# Tuning a nanobody against a Streptomyces PDZ domain

The target was a PDZ domain-containing protein from Streptomyces, and the binder was a nanobody (VHH). Every structure and outcome described here is a computational prediction; none comes from an assay.

Target sequence: MSGGPQSMGAKSAQGDSSANAVLAPGKATLGVEAVDAASNGALVVGVHAPGPGYTAGLVRGDILLAFGRTRLDSAADLARAVAGARPGTAVPLTVRHANGNQQQLMATPGIVT

Starting nanobody: QVQLVETGGGLVQPGGSLRLSCAASGFDFSESIMGWARQVPGKGLEWVSYIFDDGATYYQDSVKGRFTISRDNAKSTVYLQMNSLKPEDTAVYYCATINLSGAATAAPSSWGQGTQVTVSS

The predicted pose of the binder on its target:
Amino acid sequence: MSGGPQSMGAKSAQGDSSANAVLAPGKATLGVEAVDAASNGALVVGVHAPGPGYTAGLVRGDILLAFGRTRLDSAADLARAVAGARPGTAVPLTVRHANGNQQQLMATPGIVT
Amino acid sequence: QVQLVETGGGLVQPGGSLRLSCAASGFDFSESIMGWARQVPGKGLEWVSYIFDDGATYYQDSVKGRFTISRDNAKSTVYLQMNSLKPEDTAVYYCATINLSGAATAAPSSWGQGTQVTVSS
């Protein structure tokens, strides 16, 4: 019985590489899983180790507020922003930690394998 | 089979309190991220609170200081203590478990049937 509401802020987050990558499978990824924060932003609920998010210093409970110059209001926003990223190019992340502190971290998106 | 059963809803006056419970079965509760969401009449569904497997908690701004999420792993139960209730808290409250599938955007994997909370004079 499907008694509950449908999806709550969890969306497909994958982006595509350029057409030049047609021979190389994969999409840009941060190696994290996120849901909509209860506020604005994307709440990190999982961090794959090793991976770009892990290397950048992301931990569960971080709220991602911006990816480069792109403001994030949702996990779907994060997915779209990462989809537009070039794997291998470092991108600043604006992060609010669980204690309320905000900082920028540098992440280098990888290719989903 | 995953089951989530919410209880504890009801009618309460503004300023009152309710404690919601969500009894869970059919999965490894102690390793799960649990959440409460609510369906406000005439509006979409919104997250209220999350609790991680290690006990860390997150709240919607409008409920911070009034609501407290907690879990009892021995009883496979998550709770939402709701104090200082306001008419705008009126909603059907749903318990959910969040499955980490490796996708960039995690999705709730299961929902309960909901429990009605009504805050009215």

Residues are numbered sequentially along each chain, without an antibody numbering scheme. The site centred on the target's strands at V32–D36 and L43–G46, flanked by loops containing A37–S39 and R60, with a helix around A75–A79 nearby. In the starting model, the binder's CDR3 ran along target E33 and A34, CDR2 covered L43, V45 and R60, and framework residues met the target's N-terminal segment.

Each candidate was built from the best design so far, called the template, and compared with it.

## 1. L100→P + A107→P

Both substitutions lay in CDR3, where L100 packed against target E33 and V45, and A107 only grazed target A10. With the prolines in place, predicted binding was far weaker than for the template.

No reliable pose emerged. Proline restricts the backbone and lacks an amide hydrogen, so either substitution could have distorted a loop that bound largely through backbone hydrogen bonds.

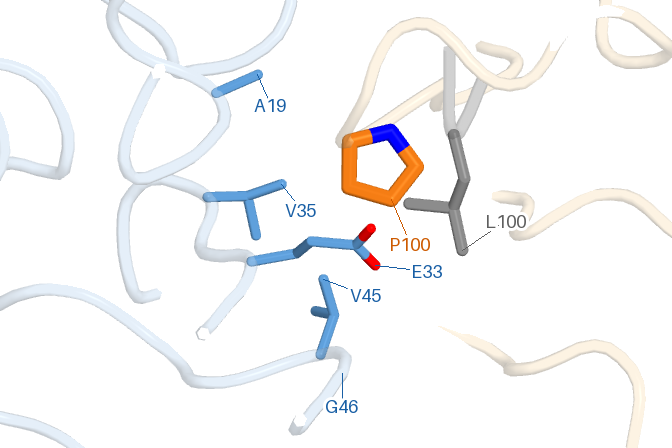
L100→P near target E33, V35, V45 and G46, with the old side chain gray, the new one orange and target residues blue. Only one of the repeated predictions is pictured each time, with dashes for its possible hydrogen bonds; only those that persist from model to model count as bonds in the text.

## 2. A104→F + A106→G

These CDR3 alanines each made a backbone-to-backbone hydrogen bond with target A34. The variant was predicted to reduce affinity sharply.

The complex could not be modelled with confidence. A phenyl ring may have crowded the close approach to the strand, or glycine may have made the loop too flexible.

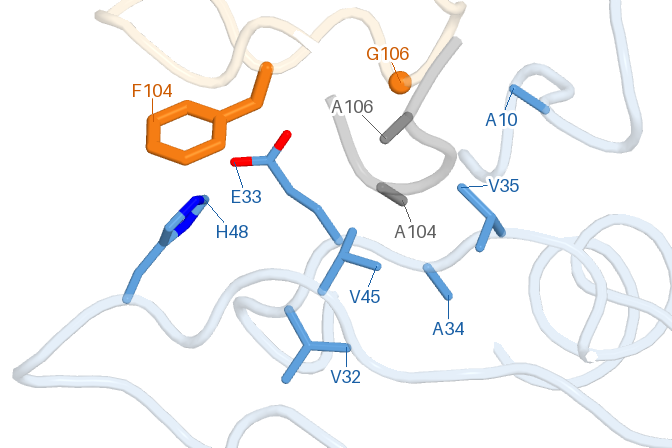
A104→F + A106→G laid onto the template's pose, near target V32, E33, A34 and V35.

## 3. I98→L + P108→Q

In CDR3, I98 rested on target V35 and P108 on target M8. After these substitutions, the computed affinity was lower.

The pose was too uncertain to interpret. Leucine branches differently from isoleucine and might have fitted V35 less well, while glutamine removed proline's backbone constraint. Either could have mattered.

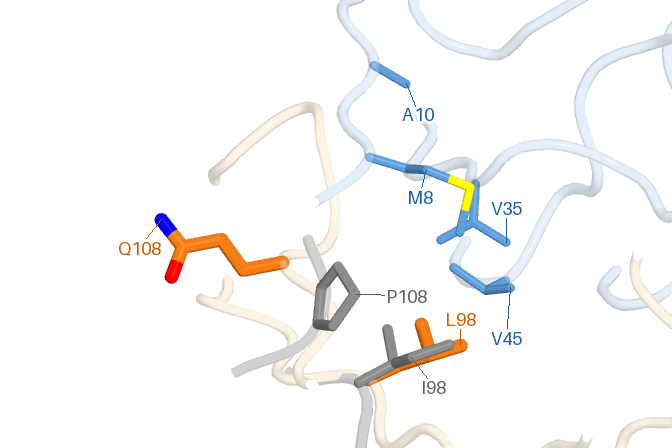
I98→L + P108→Q with target M8, A10, V35 and V45.

## 4. D53→N + Y58→W

In CDR2, D53 formed a salt bridge with target R60, and Y58 lay against target L43 and G61. Predicted binding deteriorated greatly.

There was no trustworthy pose. Asparagine keeps aspartate's shape but lacks the charge that complements arginine, and tryptophan needs more room than tyrosine. Both are plausible costs, but they were not separated.

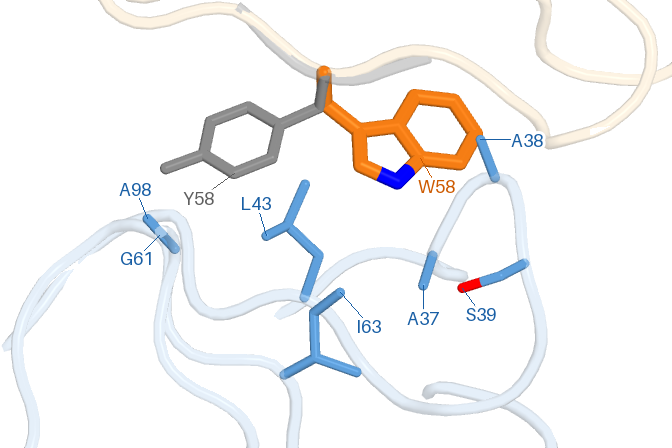
Y58→W laid onto the template's pose, near target A37, A38, S39, L43 and G61.

## 5. L100→N + A104→L

This candidate altered CDR3 at L100, which touched target E33 and V45, and at A104, whose backbone paired with target A34. Carrying both substitutions, the modelled complex appeared much less stable than the template's.

No dependable pose was found. Polar asparagine is probably a poor partner for V45, and leucine may have been too bulky beside the strand.

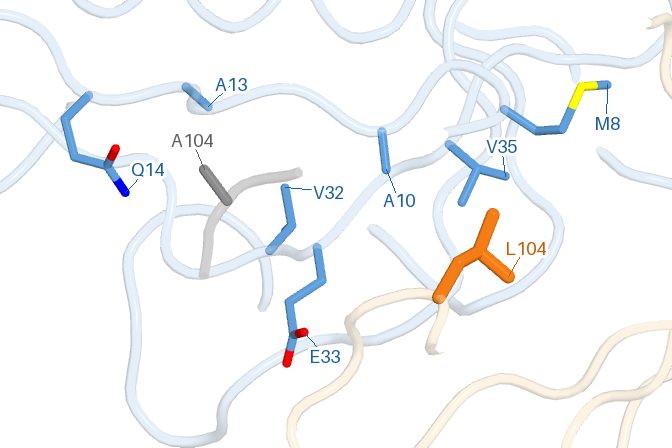
A104→L laid onto the template's pose, near target V32, E33 and V35.

## 6. Y50→H + Y58→D

In CDR2, Y50 packed on target V35 and L43 and hydrogen-bonded to the backbone of D36. Y58 touched target L43 and G61. With the pair in place, predicted binding was stronger, and this candidate became the template.

H50 sat against target A37 and L43. D58 packed on target A38 and hydrogen-bonded to its backbone and to S39. Elsewhere in the binder, W47 gained contact with target D36 and A38, and Y59 formed a backbone bond with target S39, while W111 lost its bond to target P5.

Smaller side chains probably let the binder settle against the A37–S39 loop, whose exposed polar groups suit a carboxylate. Neither substitution can take sole credit.

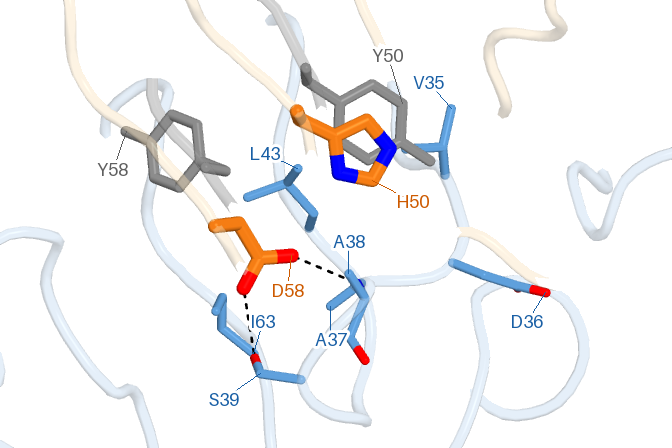
Y50→H + Y58→D with target V35, D36, A37, A38, S39 and L43.

## 7. A104→L

The substitution at CDR3 residue A104, still backbone-paired with target A34, now came alone. It was predicted to be strongly affinity-reducing.

No confident pose remained. Leucine can form the same backbone bonds as alanine, so its bulk was the likely problem in this loop arrangement. It could also have been enough to explain candidate 5.

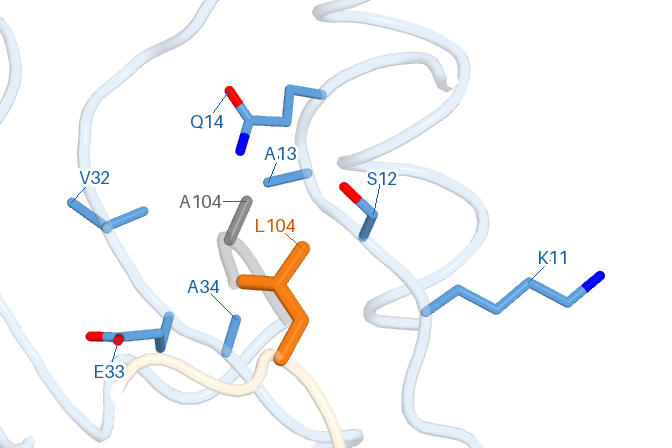
A104→L laid onto the template's pose, near target V32, E33, A34 and K11–Q14.

## 8. I33→F

Binder I33, in CDR1, packed against target V45. After the substitution, the expected affinity was much lower.

The model gave no reliable placement. Both side chains are hydrophobic, which points to shape: a large, rigid ring probably did not fit the space over V45.

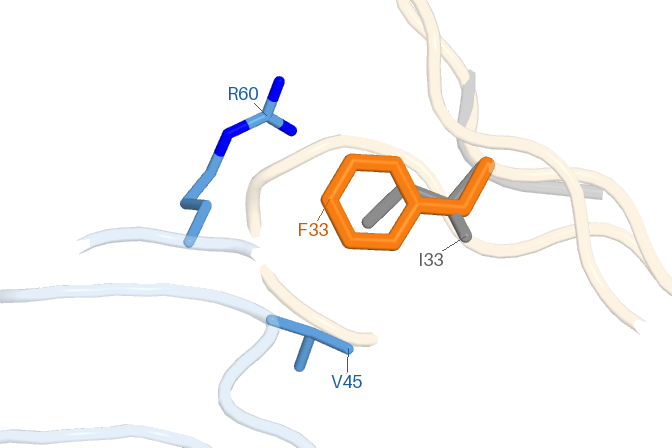
I33→F laid onto the template's pose, beside target V45 and R60.

## 9. I33→V + D58→Y

I33 in CDR1 touched target V45, while D58 in CDR2 hydrogen-bonded to target A38 and S39. Modelled binding deteriorated severely.

The pose was again unresolved. Valine may have been too short to cover V45, and restoring tyrosine replaced the carboxylate that had engaged the loop. Their separate effects are unknown.

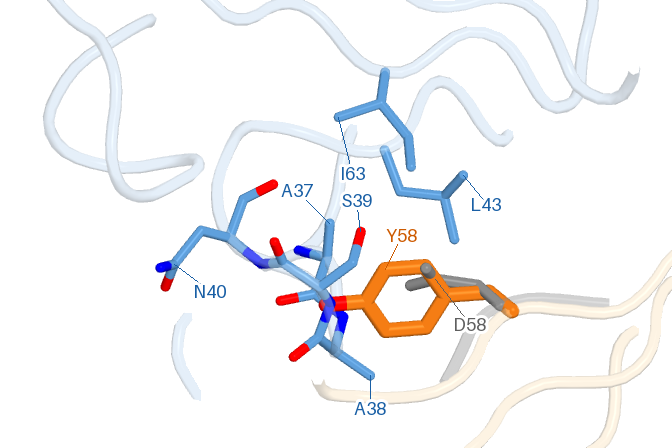
D58→Y laid onto the template's pose, near target A37, A38, S39 and L43.

## 10. H50→F

H50 in CDR2 lay against target A37 and L43. Carrying phenylalanine there, the predicted complex appeared more stable, and the substitution was kept.

F50 packed on target V35, A38 and L43, recovering the V35 contact of the original tyrosine. These neighbours are all nonpolar, so a phenyl ring probably suited them better than histidine's polar ring.

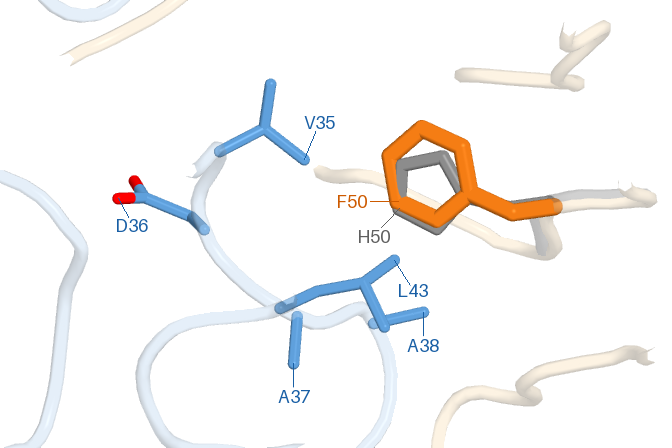
H50→F with target V35, D36, A37, A38 and L43.

## 11. A106→V + P108→S

In this template's CDR3, A106 made backbone bonds with target A10 and A34, and P108 only brushed target M8. With both substitutions in place, computed binding was stronger, making this the new template.

V106 packed on target A75 in the helix, while S108 had no lasting contact. Binder T105 gained a backbone bond with target A34 as A104 lost its own, and also reached target L78. Binder F50 added contact with target A37.

CDR3 seemed to have shifted along the strand and engaged the helix. Valine may have supplied the nonpolar surface and serine the freedom to move, though neither was tested alone.

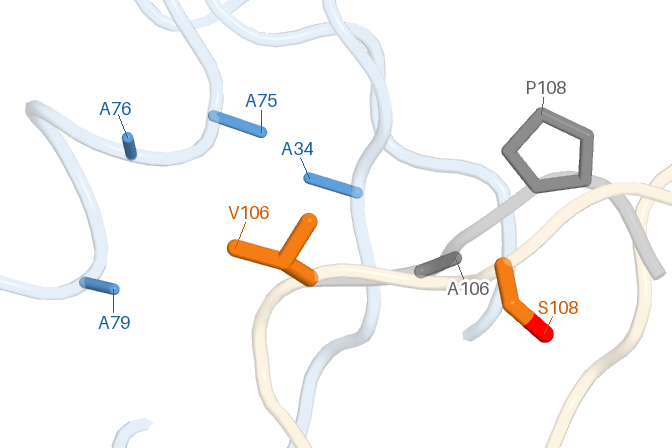
A106→V + P108→S near target A34, A75, A76 and A79, with the old binder laid onto the new pose.

## 12. A104→R + T105→V

In CDR3, A104 now only skimmed target V32 and E33. T105 paired with the backbone of target A34 and packed on L78 and A79. The variant was predicted to be roughly affinity-neutral and was not carried forward.

R104 stayed marginal, and V105 kept the contacts of the similarly shaped threonine. Position 104 presumably had room for bulk now that it no longer paired with the strand, unlike in candidate 7.

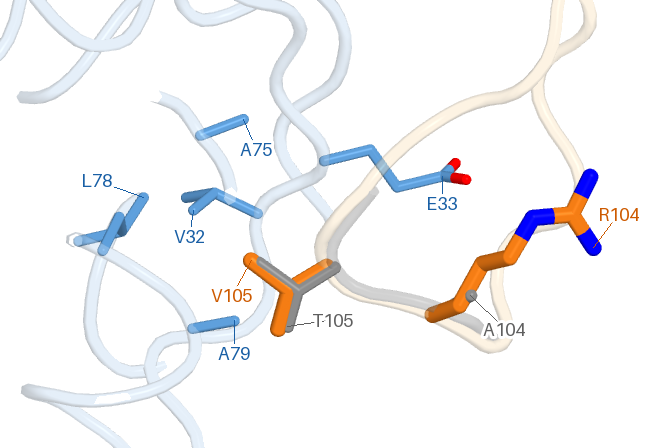
A104→R + T105→V near target V32, E33, L78 and A79, with the old binder laid onto the new pose.

## 13. I98→P + V106→L

Within CDR3, I98 covered target V35 and V45, and V106 touched target A75. After these substitutions, the predicted affinity was far lower.

P98 reached only V45, and L106 found no steady partner. Binder F52 lost target V45, S101 lost a hydrogen bond to target E33, and T105 lost its bond to target A34. A new backbone bond from binder E31 to target R60 evidently did not compensate. The scattered losses suggest that proline, the longer leucine, or both displaced CDR3.

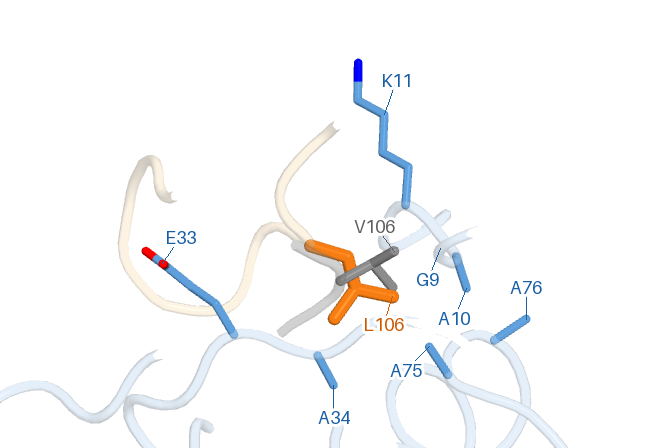
V106→L near target E33, A34, A75 and A76, with the old binder laid onto the new pose.

## 14. Y59→L + L100→F

Y59 in CDR2 made only glancing contact with target A38 and S39, whereas L100 in CDR3 packed on target E33, V45 and G46. Predicted binding deteriorated.

L59 remained peripheral, and F100 retained only V45. The lost contacts suggest that the flat ring fitted between the strands less well than leucine, although a cost from L59 cannot be excluded.

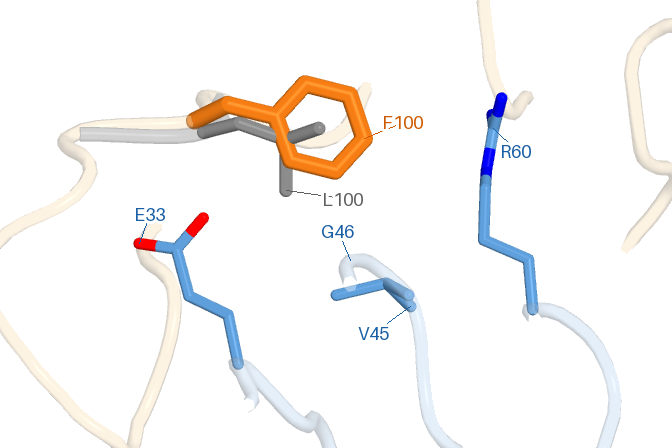
L100→F near target E33, V45 and G46, with the old binder laid onto the new pose.

## 15. F52→P + L100→S

F52 in CDR2 spanned target L43, V45, R60 and G61, and L100 in CDR3 covered target E33, V45 and G46. Carrying these substitutions, the modelled complex appeared far less stable.

No credible pose was obtained. Both substitutions removed hydrophobic surface around V45, the likely cause, and proline may also have bent CDR2.

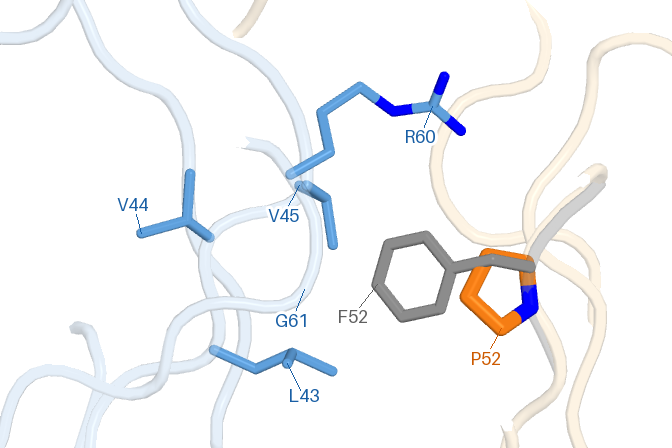
F52→P laid onto the template's pose, near target L43, V45, R60 and G61.

## 16. Y59→Q

Y59 in CDR2 lightly touched target A38 and S39. With glutamine in place, predicted binding was about the same, and the template was retained.

Q59 was just as marginal, suggesting that this side chain contributed little. That tolerance makes L100→F the likelier cause of the loss in candidate 14.

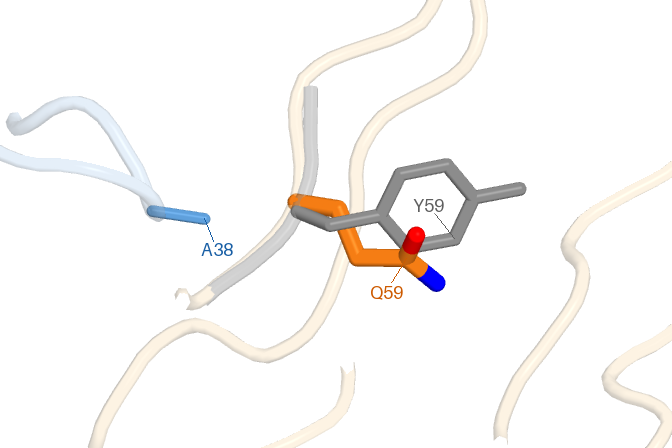
Y59→Q beside target A38, with the old binder laid onto the new pose.

## The final design

Candidate 11 was the best overall, carrying Y50→F + Y58→D + A106→V + P108→S relative to the start. Its predicted binding was far stronger than the starting nanobody's, and its interface was modelled with confidence.

Final nanobody: QVQLVETGGGLVQPGGSLRLSCAASGFDFSESIMGWARQVPGKGLEWVSFIFDDGATDYQDSVKGRFTISRDNAKSTVYLQMNSLKPEDTAVYYCATINLSGAATVASSSWGQGTQVTVSS

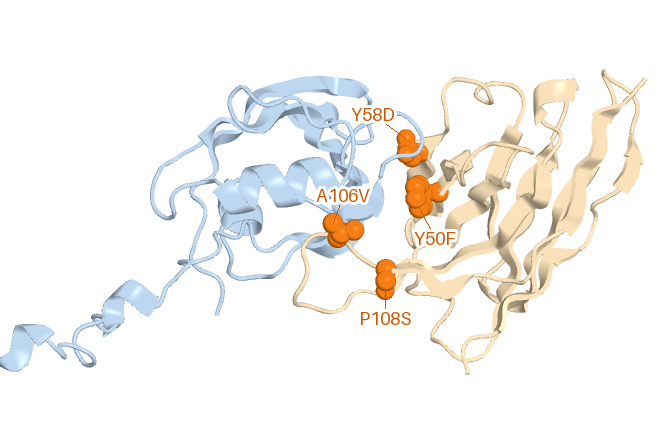
The final complex, with the target pale blue, the binder pale orange and side chains that differ from the start shown as orange spheres.

## What this target wants from a binder

The predictions favor closely fitted hydrophobic cover over target V35, L43 and V45: aromatic rings at binder F50 and F52, and branched aliphatic chains at I33, I98 and L100. Polar contacts border this patch, with binder D53 pairing with target R60 and the short, acidic D58 hydrogen-bonding to target A38 and S39.

They also favor a CDR3 that follows the target's strand, with S101 and G102 bonding to target E33 and the backbones of T105 and A107 to target A34. Compact branched side chains, threonine or valine at 105 and valine at 106, suit the adjacent helix. Binder position 59 appears permissive.

The models argue against phenylalanine at binder position 33, and against bulk at 104 while that residue pairs with the strand. More tentatively, since these substitutions came in pairs, they disfavor new prolines in the binding loops, polar or aromatic replacements for L100, large rings at 58 and loss of the charge at 53.